# Substitutions in a nanobody designed against ParE

The target is plasmid stabilization protein ParE, from an unclassified Hyphomonas.

Target sequence: MILRLTPAAEHDLRRIFNEGVRLFGEAQARRYVEQIGKALRFVGDFPEAVRLREEFYRPVRVHRAGAHVIIFDIVGDEVIVIRIRHGHEDWSTD

Starting nanobody, numbered sequentially along the chain: QVQLVETGGGLVQAGGSLRLSCAASGRTFSIYAMAWFRQAPGTEREFVALITRDGSTEYADSVKGRFVISRDNDKNMAYLQMNSLKSEDTAIYYCGAAEGPSSYFLILFGLNVYWGQGTQVTVSS

A model of the two together, with the target as the first chain:
């Protein structure tokens, strides 16, 4: 399937990378973002392997990527990445 | 969709130079971030260089200081100038394109990238 990032998810990735550079340096931040990239590739290749979660205010699929979670949905022939949030944040109302 | 055709590959002696070209057609070239990847037999496709829509560049560590990526939006072309070539640079080189505000990350991850057919570069000792 084609994987697309919403503007919010793209902004989330930029924020994760920039914070990682500030805290740990560019090399470590790049390695961490690449870990998220591998998880995004898995989600794009096997989106239906991640169960639909209906307990939120809207049904979404949630996949862990390091300290973050990828929040996505399948719309038509596309995988839409809605957000990439820290696992300890309250993202259920986004 | 964008269609990409690479040219300029060939056989070159170690220490030599080559210039690869990537011609784009089909859609407005200026909306794309452009990249070069390469693949040697028995290996995964490897990032080489990226140039964003606004001209910012990034390089793999293995090619920094030797390779230069550039683009010409008026001609719908991207280029890879390869200098000081080594035998380990031998590979098929692929031009790639990605669009949208996420194109930088999508190229970096190899996601949603439109690929050309590739051009062979062989560096002899």

All structures and changes in binding described here are computed predictions, not measurements.

1. Ser102Lys + Phe105Ile + Leu111Phe, all in CDR3, ranks far worse than the starting design, which remains the baseline. In that design Phe105 lies against ParE's helical residues Leu13, Arg14, Phe17 and Val33, Leu111 rests on its Leu40 and Arg41, and Ser102 grazes its Leu5 and Glu10. The variant cannot be placed reliably, and the damage cannot be assigned to any one substitution.

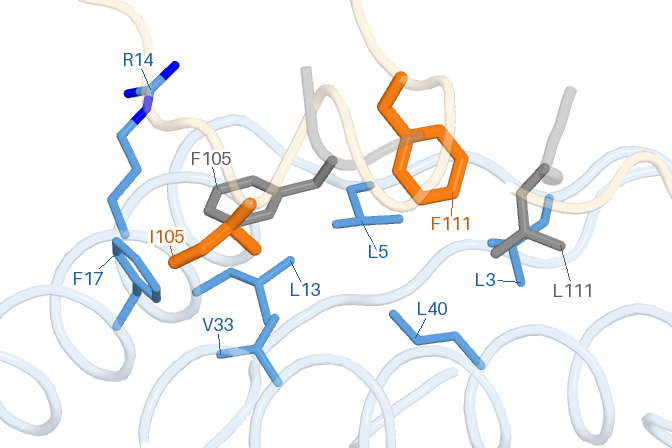
Phe105Ile and Leu111Phe, with old side chains in gray, new ones in orange, and ParE residues including Leu13, Phe17 and Leu40 in blue. Throughout, dashed lines are the polar contacts of just the one model drawn; the text follows the consensus of the predictions, so the two can differ.

2. Pro101Lys leaves predicted affinity about the same, and the baseline stands. This CDR3 position gives up a backbone hydrogen bond to target Arg14, and the lysine finds no lasting partner. Binder Leu106 gains contact with ParE Leu3 and Leu5, while binder Asp61 approaches the like charge of ParE Glu26, so gains and losses may cancel.

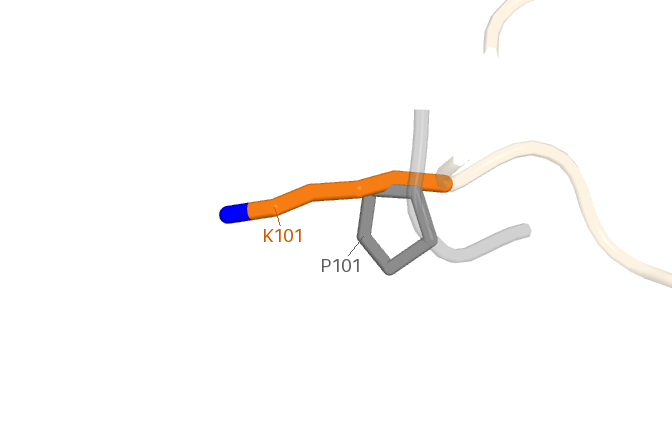
Pro101Lys, with the old binder laid onto the new pose and no target residue near enough to draw.

3. Phe105Trp is computed to be favorable and becomes the baseline. The indole keeps the contacts with ParE Leu13, Arg14 and Phe17, though not Val33. Binder Asn112 picks up target Ile2, and Pro101 loses its backbone bond to target Arg14. The broader ring plausibly covers more of this helical surface, including the aliphatic stem of the arginine.

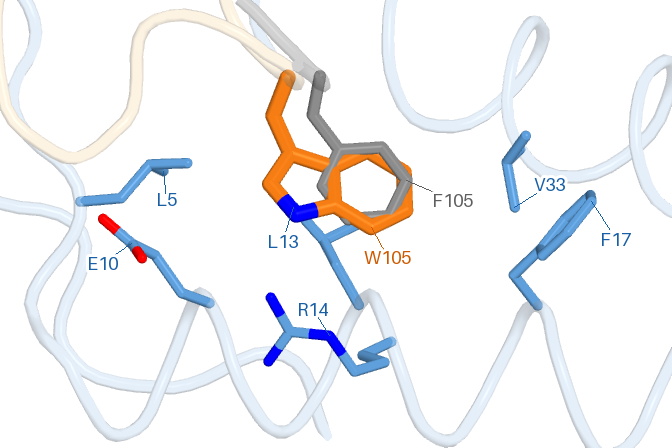
Phe105Trp beside ParE Leu13, Arg14, Phe17 and Val33.

4. With Leu108Asp + Asn112Arg, the modelled interaction gets much weaker, and neither is kept. In the baseline's CDR3, Leu108 only brushes target Arg30, but Asn112 touches ParE Ile2 and hydrogen-bonds to the backbone of its strand residue Leu3. Arginine may be too long to make that bond, although there is no dependable pose to check.

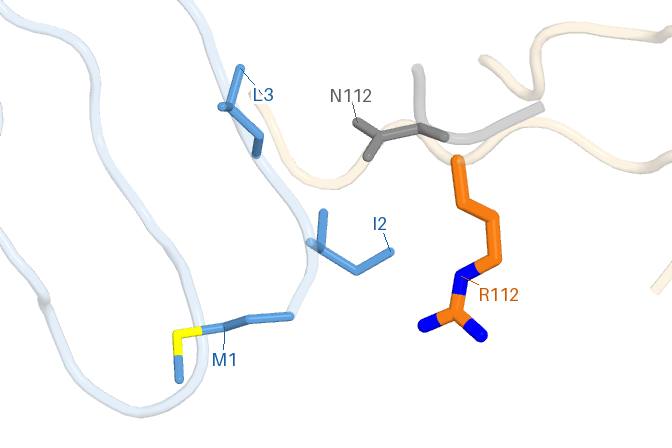
Asn112Arg near ParE Met1, Ile2 and Leu3, with the variant laid onto the earlier pose.

5. Trp105Met + Leu111Ala is expected to hurt badly and is dropped. Both changes shrink hydrophobic side chains, one facing ParE Leu13, Arg14 and Phe17, the other its Leu40 and Arg41. Thinning both patches at once could explain why no convincing complex emerges.

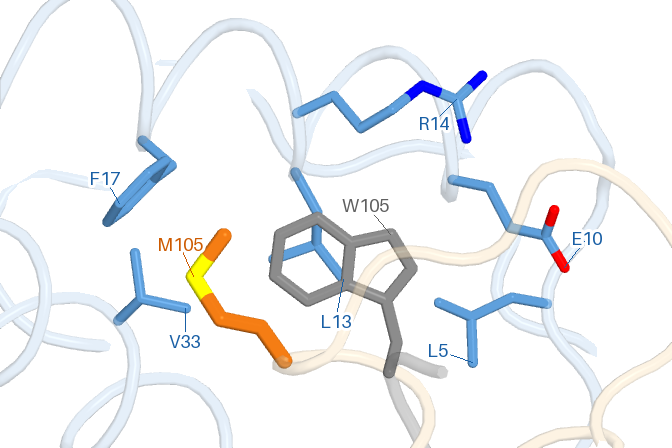
Trp105Met with ParE Leu13, Arg14, Phe17 and Val33.

6. Glu58Arg + Phe109Gln sharply decreases predicted affinity, so the baseline holds. Glu58, in CDR2, forms a salt bridge with target Arg30, which an arginine would be expected to repel. Phe109, in CDR3, sits against ParE Leu13, Val33, Gly37 and Leu40, with its backbone bonded to target Arg41. Glutamine seems a poor match for that nonpolar surface, but the variant's placement is uncertain and either change could be responsible.

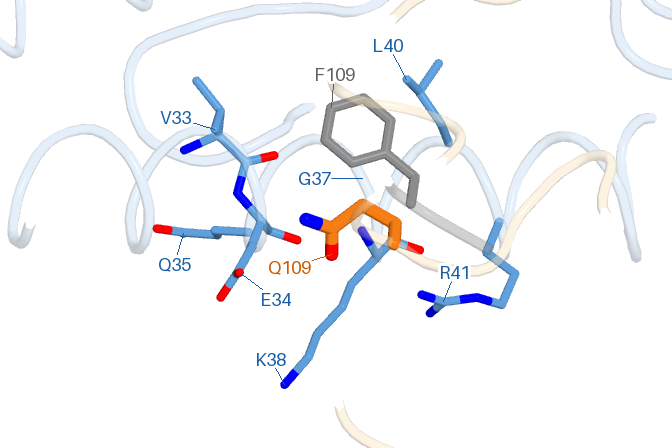
Phe109Gln near ParE Val33, Gly37, Leu40 and Arg41, with the variant laid onto the earlier pose.

7. Ser102Lys + Gly110Gln + Leu111Asn is computed to be strongly unfavorable and is set aside. In the current baseline, Ser102 touches ParE Leu5 and hydrogen-bonds to its Glu10, while Gly110 only skims its Arg41. Lysine may crowd the serine's site, and asparagine would offer target Leu40 a polar amide in place of leucine. Without a trustworthy pose, both ideas remain conjecture.

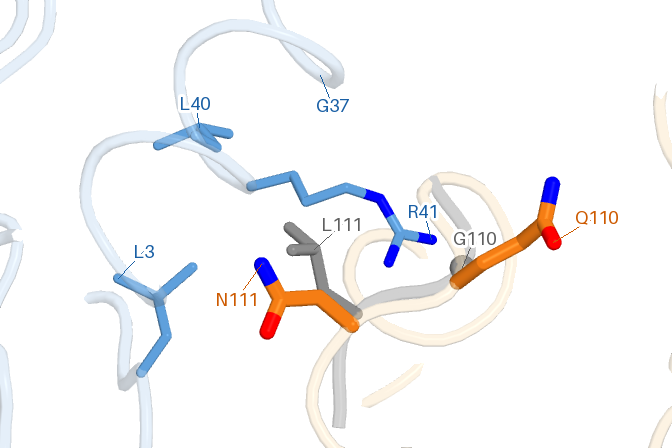
Leu111Asn and Gly110Gln with ParE Leu3, Gly37, Leu40 and Arg41.

8. Pro101Gly + Ser102Gly ranks worse and is not carried forward. The proline's contact with target Glu10 is marginal, and neither glycine holds on to ParE. Binder Ser103 takes over Ser102's bond to target Glu10, and Leu106 its contact with target Leu5. Since both are replaced, the contacts hardly explain the loss; adjacent glycines may leave the loop too flexible.

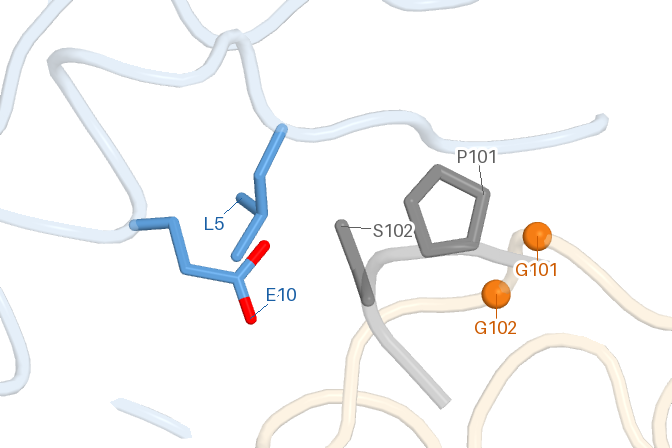
Ser102Gly and Pro101Gly beside ParE Leu5 and Glu10.

9. Ser102His + Leu111Tyr makes the modelled interaction far weaker, leaving the baseline unchanged. Bulky polar rings replace the serine beside ParE Leu5 and Glu10 and the leucine on its Leu40 and Arg41. Crowding is a reasonable guess, but the variant has no well-defined binding position.

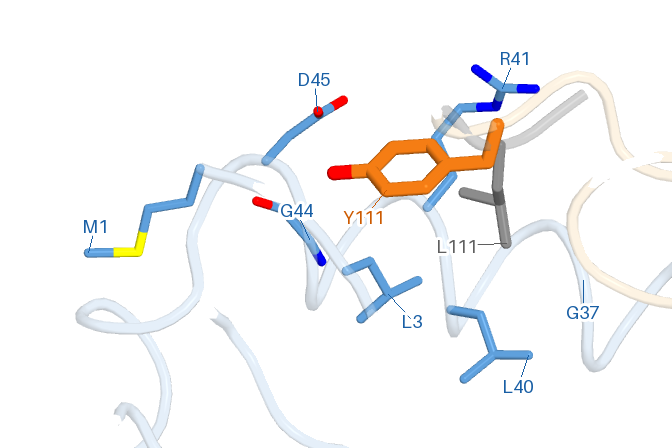
Leu111Tyr with ParE residues including Leu3, Leu40, Arg41 and Gly44.

10. Pro101Arg + Trp105Phe is expected to hurt, and the tryptophan stays. Arg101 makes no stable contact, and the restored phenylalanine meets ParE Leu13, Arg14 and Val33 but misses Phe17. Binder Ser103 gains target Leu5 and Glu10, while binder Ser102, Phe109 and Asn112 lose their packing against target Leu5, Leu13 and Ile2, respectively. Binder Asp61 again nears target Glu26. The result agrees with trial 3, though the arginine may contribute.

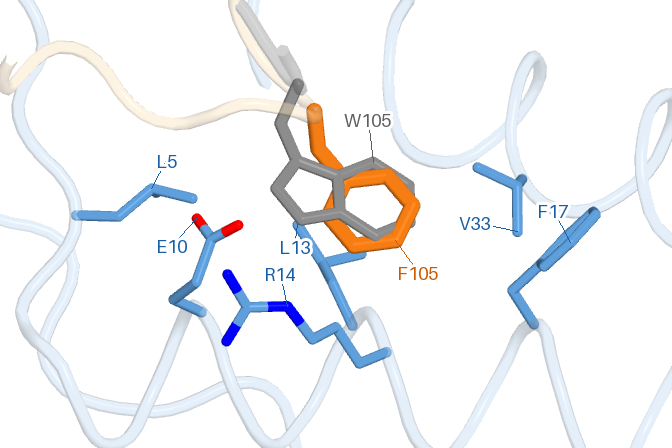
Trp105Phe beside ParE Leu13, Arg14, Phe17 and Val33.

11. For Pro101Arg + Leu111Phe, predicted affinity decreases, and the pair is discarded. Phe111 keeps ParE Leu40 and Arg41 and adds Leu3, but Arg101 lies near the like charge of ParE Arg4 and the nanobody shifts. Binder Leu106 replaces Ser102 against target Leu5, and Phe109 loses target Leu13. Repulsion, the larger ring, or both may drive the move.

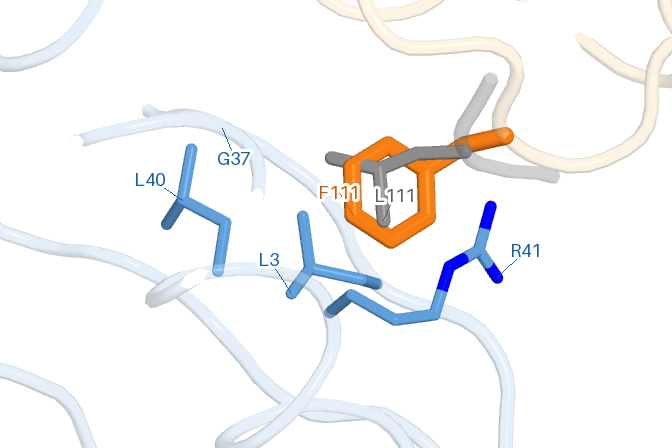
Leu111Phe with ParE Leu3, Gly37, Leu40 and Arg41.

12. Ser102Ile + Leu106Tyr + Asn112Ile ranks far worse and is not kept. The isoleucines cannot supply the side-chain hydrogen bonds to ParE Glu10 and the backbone of its Leu3, and tyrosine adds bulk where Leu106 only just reaches that same leucine. Losing the polar contacts may matter, but the complex is too uncertain to tell.

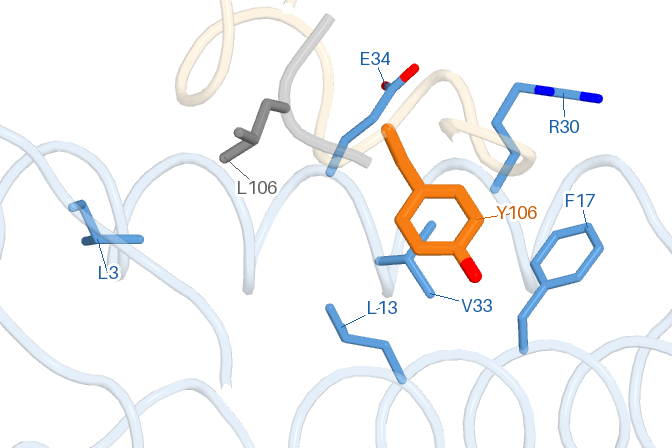
Leu106Tyr near ParE Leu3, Leu13, Phe17 and Val33, with the variant laid onto the earlier pose.

13. Phe109Glu + Leu111Tyr + Asn112Ser is computed to be highly unfavorable, and the baseline remains. No reliable pose results. In the old arrangement, a carboxylate would face ParE's nonpolar Leu13, Val33 and Leu40, probably at a cost. Tyrosine might also disturb the packing on target Leu40 and Arg41, and serine might fall short of the target's Leu3 backbone.

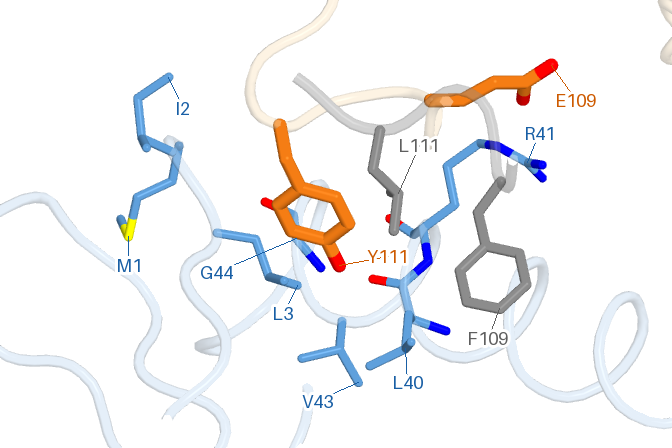
Phe109Glu and Leu111Tyr near ParE Leu3, Leu40 and Arg41, with the variant laid onto the earlier pose.

14. With Ala33Thr + Leu111Ile, predicted affinity increases, and both join Trp105 in the baseline. Ile111 retains ParE Leu40 and Arg41 and also reaches Leu3, suggesting that its branched shape suits the space between helix and strand. Binder position 33, in CDR1, has no persistent target contact before or after. Isoleucine is thus the likelier contributor, but it is not tested alone.

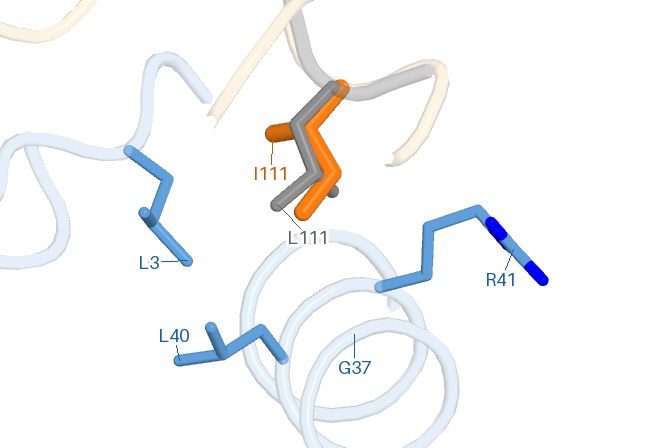
Leu111Ile with ParE Leu3, Gly37, Leu40 and Arg41.

15. Ser30Gly + Pro101Gly + Val113Leu strengthens the modelled interaction, and all three enter the baseline. None of these positions, the first in CDR1 and the others in CDR3, steadily engages ParE before or after. Elsewhere, framework Glu44 gains a salt bridge to target Arg41, Ser103 bonds to target Glu10, and Leu106 meets target Leu3. Binder Ser102 and Trp105 lose packing against target Leu5 and Glu10, respectively. The benefit looks indirect, perhaps a resettling of the loop, and unlike in trial 8, Gly101 still has Ser102 beside it.

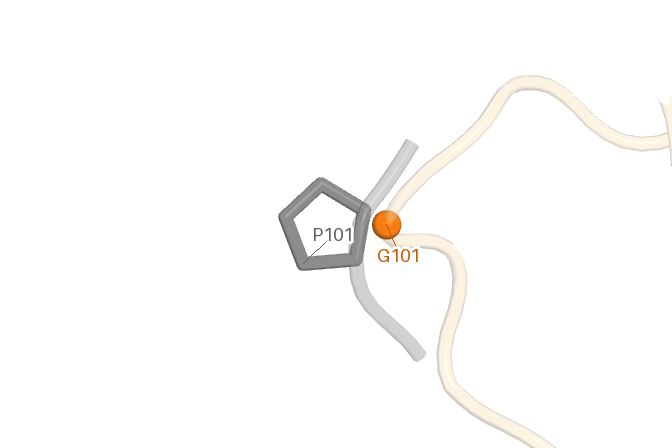
Pro101Gly, with the old binder laid onto the new pose and no target residue near enough to draw.

16. Tyr104Val ranks about level with the baseline and is not adopted. The CDR3 tyrosine only grazes target Glu10 and valine makes no lasting contact, so the ring appears to add little to the interface.

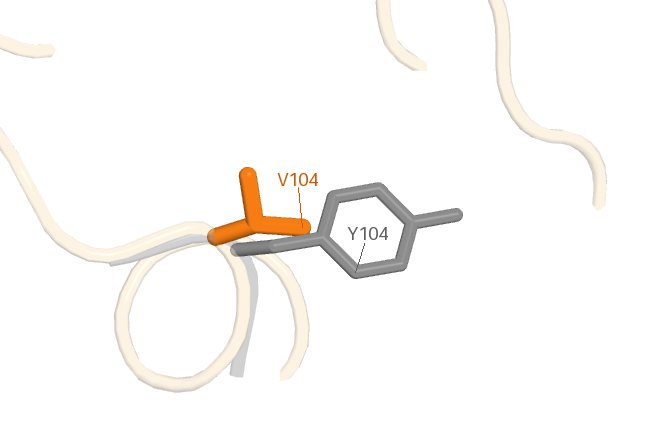
Tyr104Val, with no target residue near enough to draw.

17. Trp105Met is computed to be unfavorable, so tryptophan is retained. In this baseline the indole spans ParE Leu13, Phe17 and Val33, whereas methionine reaches only Leu13. A slim, flexible hydrophobic chain apparently cannot stand in for a broad aromatic face.

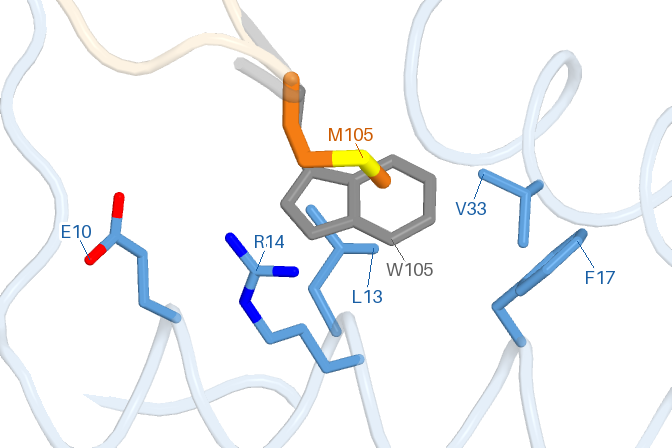
Trp105Met beside ParE Leu13, Arg14, Phe17 and Val33.

The best design comes from trial 15, carries Ser30Gly + Ala33Thr + Pro101Gly + Phe105Trp + Leu111Ile + Val113Leu, and ranks far better than the start, with a confidently predicted interface.

Final sequence: QVQLVETGGGLVQAGGSLRLSCAASGRTFGIYTMAWFRQAPGTEREFVALITRDGSTEYADSVKGRFVISRDNDKNMAYLQMNSLKSEDTAIYYCGAAEGGSSYWLILFGINLYWGQGTQVTVSS

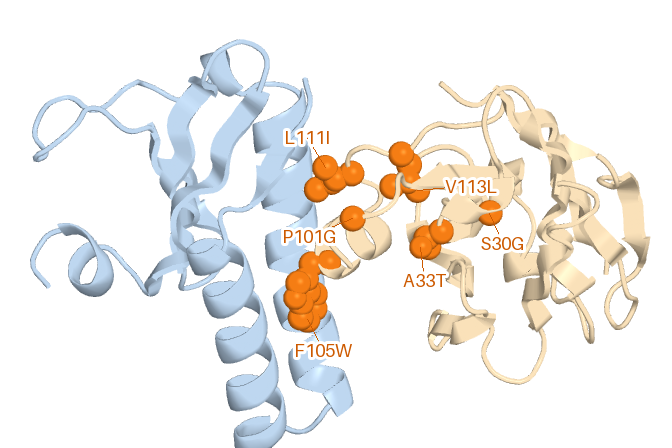
The whole final complex, with ParE in pale blue, the nanobody in pale orange, and side chains that differ from the start as orange spheres.

The predictions favor a CDR3 that lays hydrophobic side chains across ParE's helices and adjoining strand. The clearest preference is at binder position 105, facing target Leu13, Phe17 and Val33, where tryptophan outranks phenylalanine and methionine in single substitutions. Phe109 covers target Val33, Gly37 and Leu40, and Leu106 covers target Leu3 and Leu5. Position 111, on target Leu40 and Arg41, appears to suit a medium-sized aliphatic residue, isoleucine in the best design.

Around this core, the favored model has short polar side chains: Asn112 bonds to the backbone of target Leu3, and Ser103 to target Glu10. Acidic residues meet ParE's arginines, with binder Glu44 at Arg41 and binder Glu58 and Asp61 at Arg30, although binder Lys64 leaves a like charge near the latter.

The predictions argue against polar or charged replacements at binder position 109, small, polar or aromatic ones at 111, bulk at 102, charge reversal at 58, and the loss of Asn112. Each of these cautions comes from combined substitutions, so they are less certain than the preference for tryptophan at 105.